Biochemist: The target is a heavy metal-binding protein from Pseudomonadota, possibly a single domain of it, and the binder is a nanobody.

Target sequence: MTHAELSIQGMTCQHCVAAVEKALRKIPEVQSVIVQLDTQSATVEGTSLNPETLIQAIEEEGYTAQAR

Starting nanobody: QVQLQESGGGLVQAGGSLRLSCAASGNSVSDYVMGWYRQAPGKEREFVAGIYEDTTRYADSVKGRFTISRDNAKNTVYLQMNSLKPEDTAVYYCAARSVDTDYMYWGQGTQVTVSS

Structure prediction before any mutation:
Amino acid sequence: MTHAELSIQGMTCQHCVAAVEKALRKIPEVQSVIVQLDTQSATVEGTSLNPETLIQAIEEEGYTAQAR
Amino acid sequence: QVQLQESGGGLVQAGGSLRLSCAASGNSVSDYVMGWYRQAPGKEREFVAGIYEDTTRYADSVKGRFTISRDNAKNTVYLQMNSLKPEDTAVYYCAARSVDTDYMYWGQGTQVTVSS
Repeated sequence: MTHAELSIQGMTCQHCVAAVEKALRKIPEVQSVIVQLDTQSATVEGTSLNPETLIQAIEEEGYTAQAR
Repeated sequence: QVQLQESGGGLVQAGGSLRLSCAASGNSVSDYVMGWYRQAPGKEREFVAGIYEDTTRYADSVKGRFTISRDNAKNTVYLQMNSLKPEDTAVYYCAARSVDTDYMYWGQGTQVTVSS
């Protein structure tokens, strides 16, 4: 998987967006991250992405997430 | 800005081993998500291995054969490649990315050729 879209629940401000972006960027196989407050979503690009790894990183920040 | 220089590539027989080094300057490797990527002729560049803090990640095709490591005192990242296969033939690139941006800093690459 080179492209993943995730729905995220619990983001209420731009500080939340920055925290989620940083958490996803800590994953070495991730190359690009866009987190959007208005759509409550993240778009992630990379190589050999595993949706469970992405979801777990978001959940460790205190949110919930599902692959779209 | 971090600057990266790979070394250790070469010609090796299938089943053999090589160790690649990526010497960094300008900034500490500990500040970055450090990775190894490779590009075979006619293919897109692909992720091989990465390290950030205590976390390492590997592409499925290299798990159990390749090991990434970091030596902060030498400001260097290594890729130990064991049980090499002809399919591992590629230019290997070192990369650095901070957790605050999507920008990737790249080395110039080192050729690894695995003969059967």

Where is the site?

Structural biologist: On the target it runs from helical Arg25 and Lys26, through the Ile27–Val30 loop, into the Gln31–Val33 strand, with Thr47, Ser48 and Thr53 nearby. Numbering is sequential along each chain, without an antibody scheme. All structures and binding outcomes here are computed rather than measured.

Biochemist: Each candidate faces the incumbent, the best design so far. Would T56I tighten or loosen the grip on the target?

Structural biologist: Tighten it, the predictions say. Neither threonine nor isoleucine at this CDR2 position makes a lasting contact, but the neighboring Thr55 now rests against the target's Pro28. The benefit may be indirect, through the shape of the loop. Ile56 is carried forward.

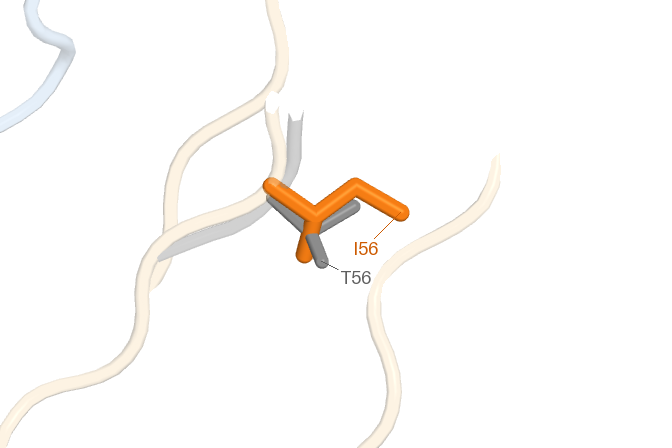
T56I, with the old side chain gray and the new one orange; target residues, blue in these close-ups, are too distant to appear. The close-ups each come from a single predicted structure, whose polar contacts are dashed; the text follows the consensus of the predictions, so the two can differ.

Biochemist: Say we engineer V33Y/R57F/V99F into the binder. Gain, loss, or no real change?

Structural biologist: A large predicted loss, with no reliable bound arrangement. In the incumbent, CDR1's Val33 sits against the target's Pro28, CDR2's Arg57 forms a salt bridge with Glu29, and CDR3's Val99 lies along Lys22, Arg25 and Lys26. Three aromatic rings may crowd this surface, but none can be blamed individually.

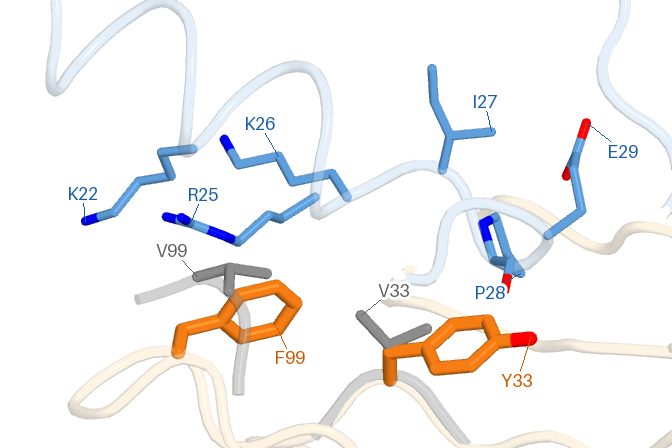
V99F and V33Y laid onto the incumbent's pose, beside target Lys22, Arg25, Lys26 and Pro28.

Biochemist: Suppose V33L/R57Q/V99Y were present. Would this become a poorer binder?

Structural biologist: Yes, a far poorer one by prediction, and again its placement is uncertain. Both valines grow, and glutamine lacks the charge that pairs with the target's Glu29. Either could matter, but the effects can't be separated.

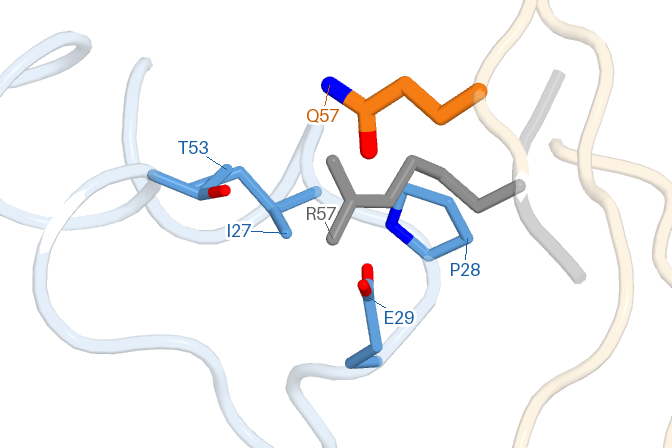
R57Q near target Ile27, Pro28, Glu29 and Thr53.

Biochemist: Would R57H hurt how the binder sticks?

Structural biologist: Yes, it's predicted to hurt badly. Arg57 lies against the target's Pro28, Glu29 and Thr53, with the salt bridge to Glu29 and a hydrogen bond to Thr53. Histidine still touches Pro28 and hydrogen-bonds to Glu29, but gives up the salt bridge and Thr53. The binder's Asp102 also loses its bond to the target's Ser32. In this background, a shorter, mostly neutral side chain seems a poor trade.

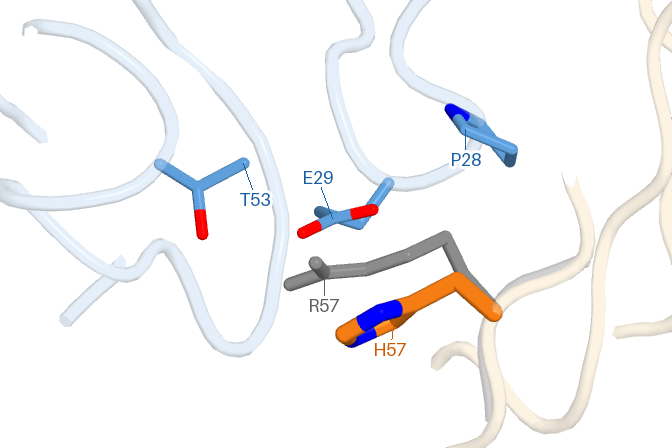
R57H beside target Pro28, Glu29 and Thr53.

Biochemist: I'm worried T55G might wreck binding. Should I be?

Structural biologist: Yes, binding is predicted to worsen sharply. Thr55 leans on the target's Pro28, which glycine only grazes. Despite some new contacts elsewhere, the binder's Val99 also slips off the target's Arg25. Removing threonine's branched side chain may leave CDR2 less well shaped.

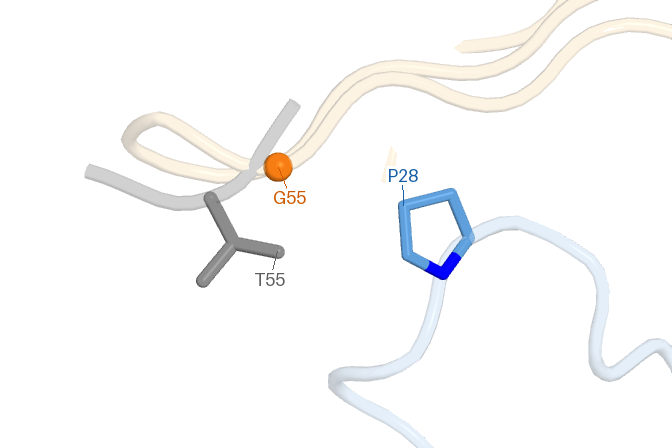
T55G beside target Pro28.

Biochemist: Does T55A improve complementarity at the interface?

Structural biologist: No, modelled binding worsens greatly. Alanine keeps the contact with the target's Pro28, so merely touching that ring isn't enough. The binder's Arg57 loses its bond to the target's Thr53, which suggests threonine may help position its neighbors.

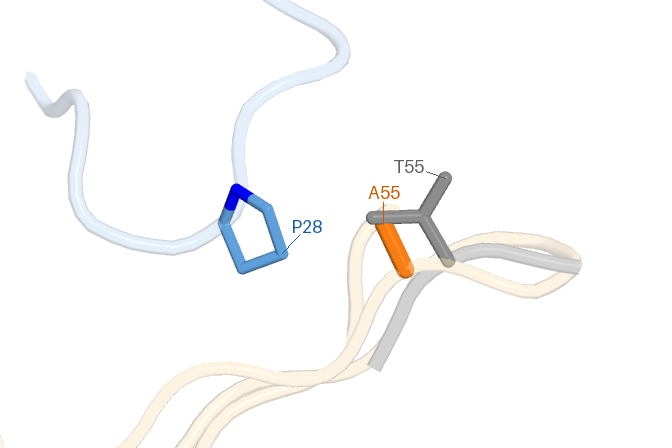
T55A beside target Pro28.

Biochemist: Would R97P tighten or loosen the grip?

Structural biologist: Loosen it severely, in the model, leaving no trustworthy complex. Arg97 in CDR3 hydrogen-bonds to the backbone of the target's Arg25, Ile27 and Val30. Arginine's guanidinium group can reach several carbonyls at once, which suits a helix ending in a loop. Proline offers no such donors and may also distort CDR3.

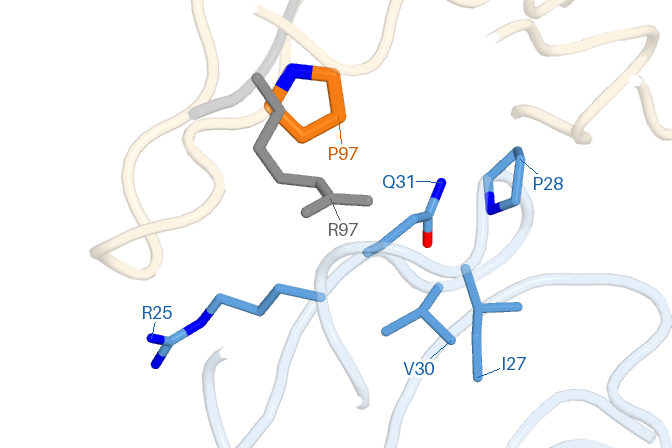
R97P near target Arg25, Ile27, Pro28 and Val30.

Biochemist: Say we engineer in D102S. Gain, loss, or no real change?

Structural biologist: A large computed loss. Asp102 in CDR3 forms a salt bridge with the target's Arg25 and hydrogen-bonds to its Ser32 and Val33 backbone. Serine manages a hydrogen bond to Arg25 and still touches Ser32. It probably offers too little, in either charge or surface, to replace what is lost.

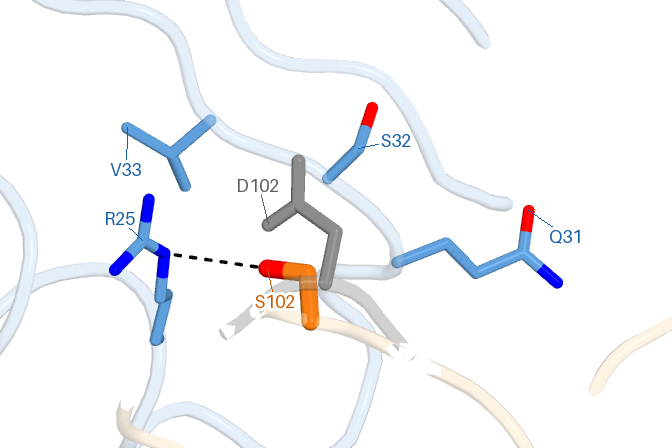
D102S beside target Arg25, Gln31, Ser32 and Val33.

Biochemist: Suppose R57P were present. Would this become a poorer binder?

Structural biologist: Yes, it's expected to be much poorer. Proline still meets the target's Pro28 and Glu29, but makes none of arginine's polar bonds. The binder's framework Phe47 also loses its backbone hydrogen bond to the target's Thr47. Nonpolar contact alone seems insufficient beside the Glu29 carboxylate.

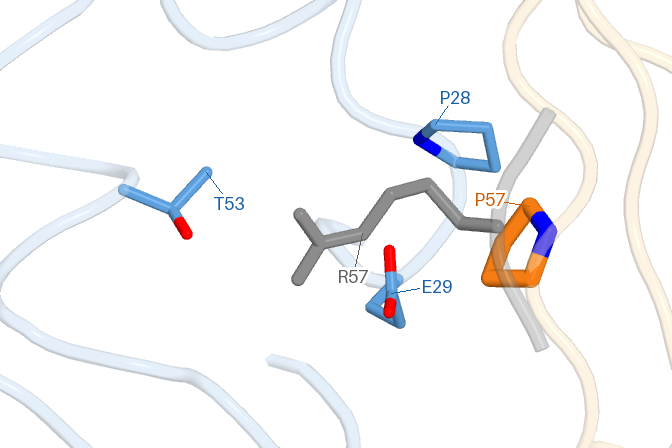
R57P beside target Pro28, Glu29 and Thr53.

Biochemist: Would T101Y hurt how the binder sticks?

Structural biologist: Yes, it's predicted to hurt, though less drastically. Threonine and tyrosine at this CDR3 position both just brush the target's Arg25. The binder's Arg97 and Met104 pick up the target's Gln31, while Arg57 loses its bond to Thr53. These mixed changes don't clearly explain the decline.

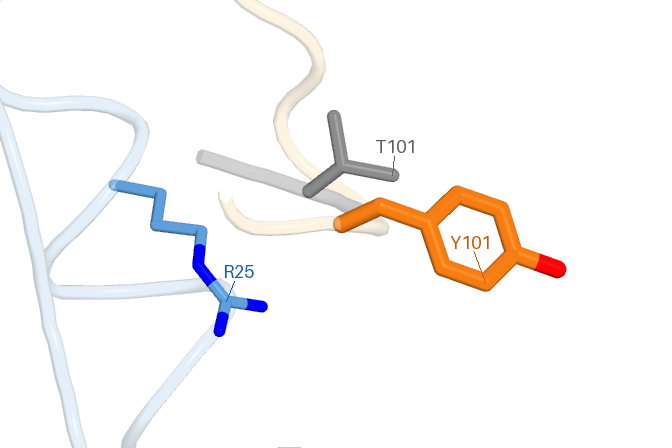
T101Y near target Arg25.

Biochemist: I'm worried R57K might wreck binding. Should I be?

Structural biologist: Yes, predicted binding falls steeply. Lysine preserves the salt bridge with the target's Glu29 and the Pro28 contact, but loses Thr53. The binder's Phe47 and Asp102 also drop their bonds to the target's Thr47 and Ser32, respectively. Positive charge alone appears insufficient, so side-chain shape probably matters too.

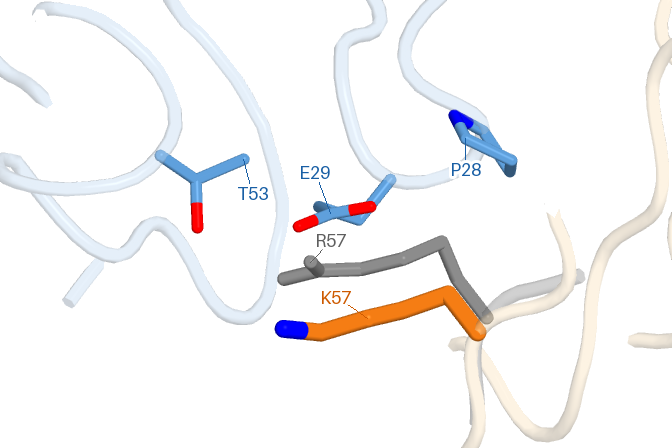
R57K beside target Pro28, Glu29 and Thr53.

Biochemist: Does S28T/I56T/T101G improve complementarity?

Structural biologist: No, computed binding is far worse. Binder positions 28, in CDR1, and 56 make no persistent contact before or after, and 101 only skims the target's Arg25. Yet Thr55 leaves the target's Pro28, and Asp102 loses its bond to Ser32. Undoing Ile56 could contribute, as could a more flexible CDR3, but neither is isolated here.

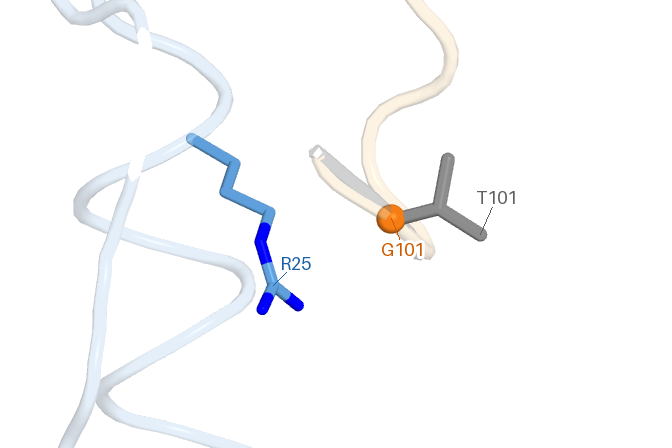
T101G near target Arg25.

Biochemist: Would G50A tighten or loosen the grip?

Structural biologist: Loosen it greatly, by prediction, and the model no longer settles on a complex. Gly50 in CDR2 lies at the very edge of contact with the target's Pro28. Even a methyl group may take up space the ring needs, or disturb the surrounding binder residues.

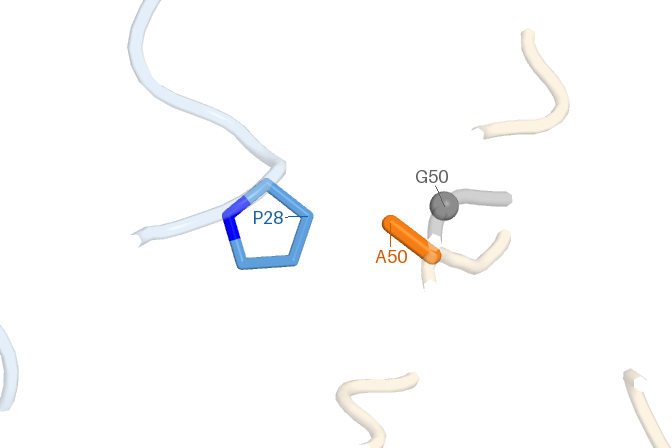
G50A near target Pro28.

Biochemist: Say we engineer in S98D. Gain, loss, or no real change?

Structural biologist: A large modelled loss. Ser98 in CDR3 has only glancing contact with the target's Arg25, and aspartate finds no stable partner, despite that nearby positive charge. The binder's Asp102 leaves the target's Ser32 and lies against Arg25. Another acid near the binder's Asp100 and Asp102 may rearrange the loop.

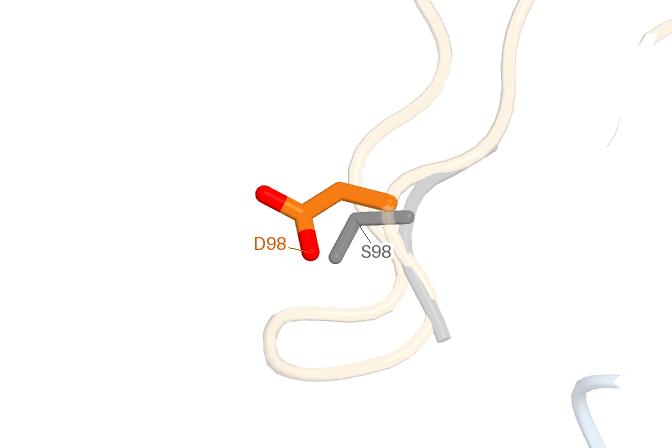
S98D, with no target residue close enough to be drawn.

Biochemist: Suppose I51L/R57V/R97L were present. Would this become a poorer binder?

Structural biologist: Yes, much poorer in the predictions, with no dependable docking. Ile51 in CDR2 hardly reaches the target's Pro28, but both arginines give way to side chains that cannot hydrogen-bond. Losing their links to the target's Glu29 and loop backbone is a plausible cause, though the shares are unknown.

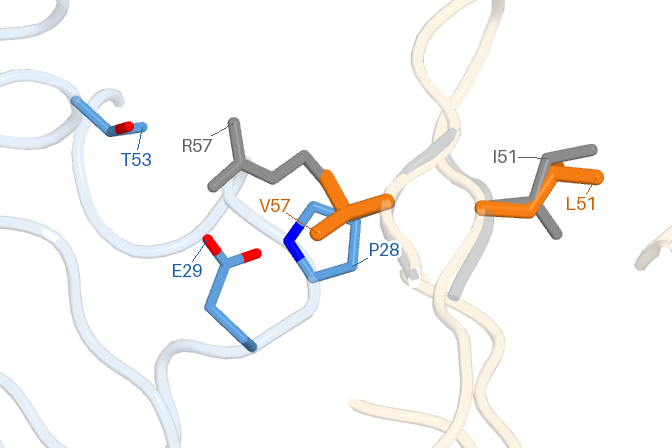
R57V and I51L laid onto the incumbent's pose, near target Pro28, Glu29 and Thr53.

Biochemist: Would V33P/I51E/R57F hurt how the binder sticks?

Structural biologist: Yes, it's predicted to hurt severely, and no convincing complex emerges. All three original residues border the target's Pro28. Proline constrains the backbone, glutamate puts charge at a normally hydrophobic position, and phenylalanine cannot hydrogen-bond to the target's Glu29. Any of these could be responsible.

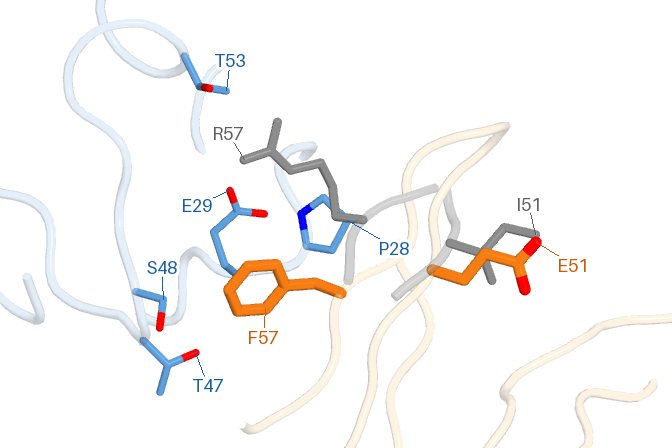
R57F and I51E near target Pro28, Glu29, Thr47, Ser48 and Thr53.

Biochemist: I'm worried D100Y might wreck binding. Should I be?

Structural biologist: No, it's predicted to enhance it. In the incumbent, CDR3's Asp100 forms a salt bridge with the target's Lys22. Tyrosine hydrogen-bonds to that lysine and also lies against it. Exposed salt bridges often contribute little because water competes for them, so added surface contact may be worth more. Tyr100 joins Ile56 in the new incumbent.

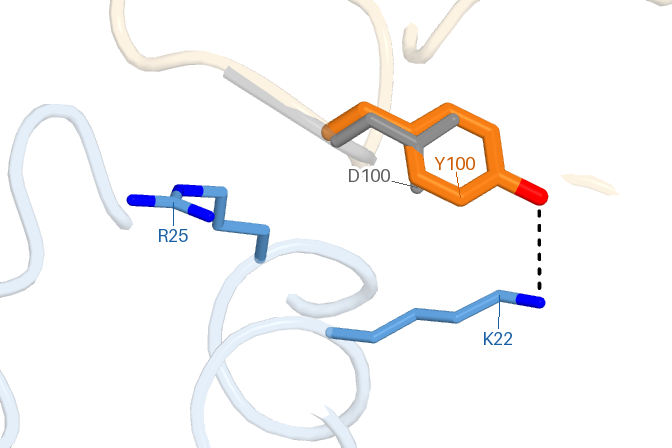
D100Y beside target Lys22 and Arg25.

Biochemist: Does R57H/Y100N/D102M improve complementarity?

Structural biologist: Yes, predicted binding improves, and all three substitutions are kept. Met102 exchanges aspartate's salt bridge and hydrogen bonds for contact with the target's Arg25, Val30 and Gln31, whose nonpolar portions may suit a long, flexible side chain. Asn100 gives up the target's Lys22, while its backbone and that of Val99 hydrogen-bond to Arg25. His57 keeps Pro28 and a hydrogen bond to Glu29, without the salt bridge or Thr53. The binder's Phe47 gains the target's Ser48, though Tyr37 loses Gln31.

R57H alone is strongly unfavorable in the earlier background, so either its effect depends on context or the other substitutions outweigh it. No single one can take the credit.

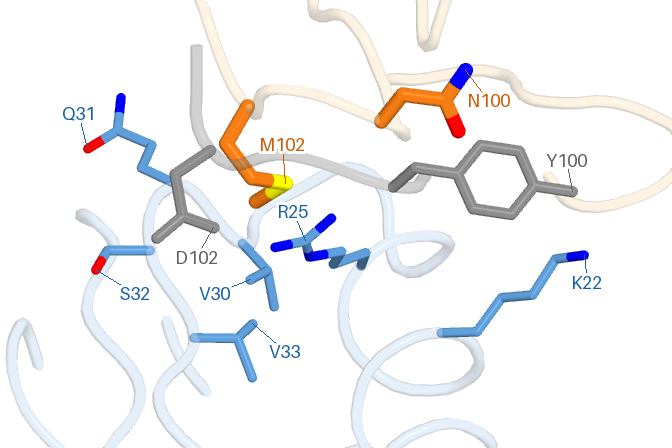
D102M and Y100N beside target Lys22, Arg25, Val30, Gln31, Ser32 and Val33.

Biochemist: Which design comes out best overall?

Structural biologist: That last candidate, which is T56I/R57H/D100N/D102M relative to the start. It is predicted to bind far better than the starting nanobody, and its interface is modelled with confidence.

Final sequence: QVQLQESGGGLVQAGGSLRLSCAASGNSVSDYVMGWYRQAPGKEREFVAGIYEDTIHYADSVKGRFTISRDNAKNTVYLQMNSLKPEDTAVYYCAARSVNTMYMYWGQGTQVTVSS

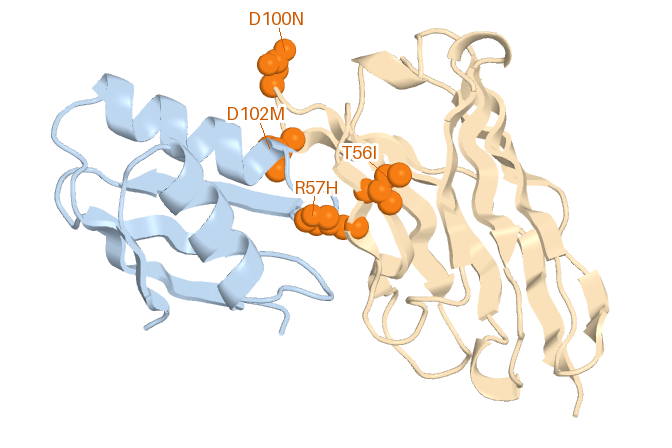
The final complex, with the target pale blue, the binder pale orange and side chains that differ from the start as orange spheres.

Biochemist: So what does this target want from a binder?

Structural biologist: The predictions favor a close fit around the target's Pro28, supplied by the binder's Val33, Phe47, Thr55 and residue 57, with glycine at 50 and Tyr52 against the target's Lys26. Isoleucine at 56 seems to help indirectly. Arg97 supplies hydrogen bonds to the backbone of the target's Arg25, Ile27 and Val30.

At binder position 57 they favor a hydrogen-bond donor for the target's Glu29: arginine, or histidine when accompanied by Asn100 and Met102. In that combination, CDR3 holds the target's Arg25 through backbone bonds and methionine contact, so neither 100 nor 102 has to be acidic.

They disfavor shrinking Thr55, enlarging Gly50, proline at 57 or 97, lysine at 57, aspartate at 98, tyrosine at 101 and serine at 102. Larger residues at 33 and 99 fare badly too, but appear only alongside the loss of Arg57, so that warning is less certain.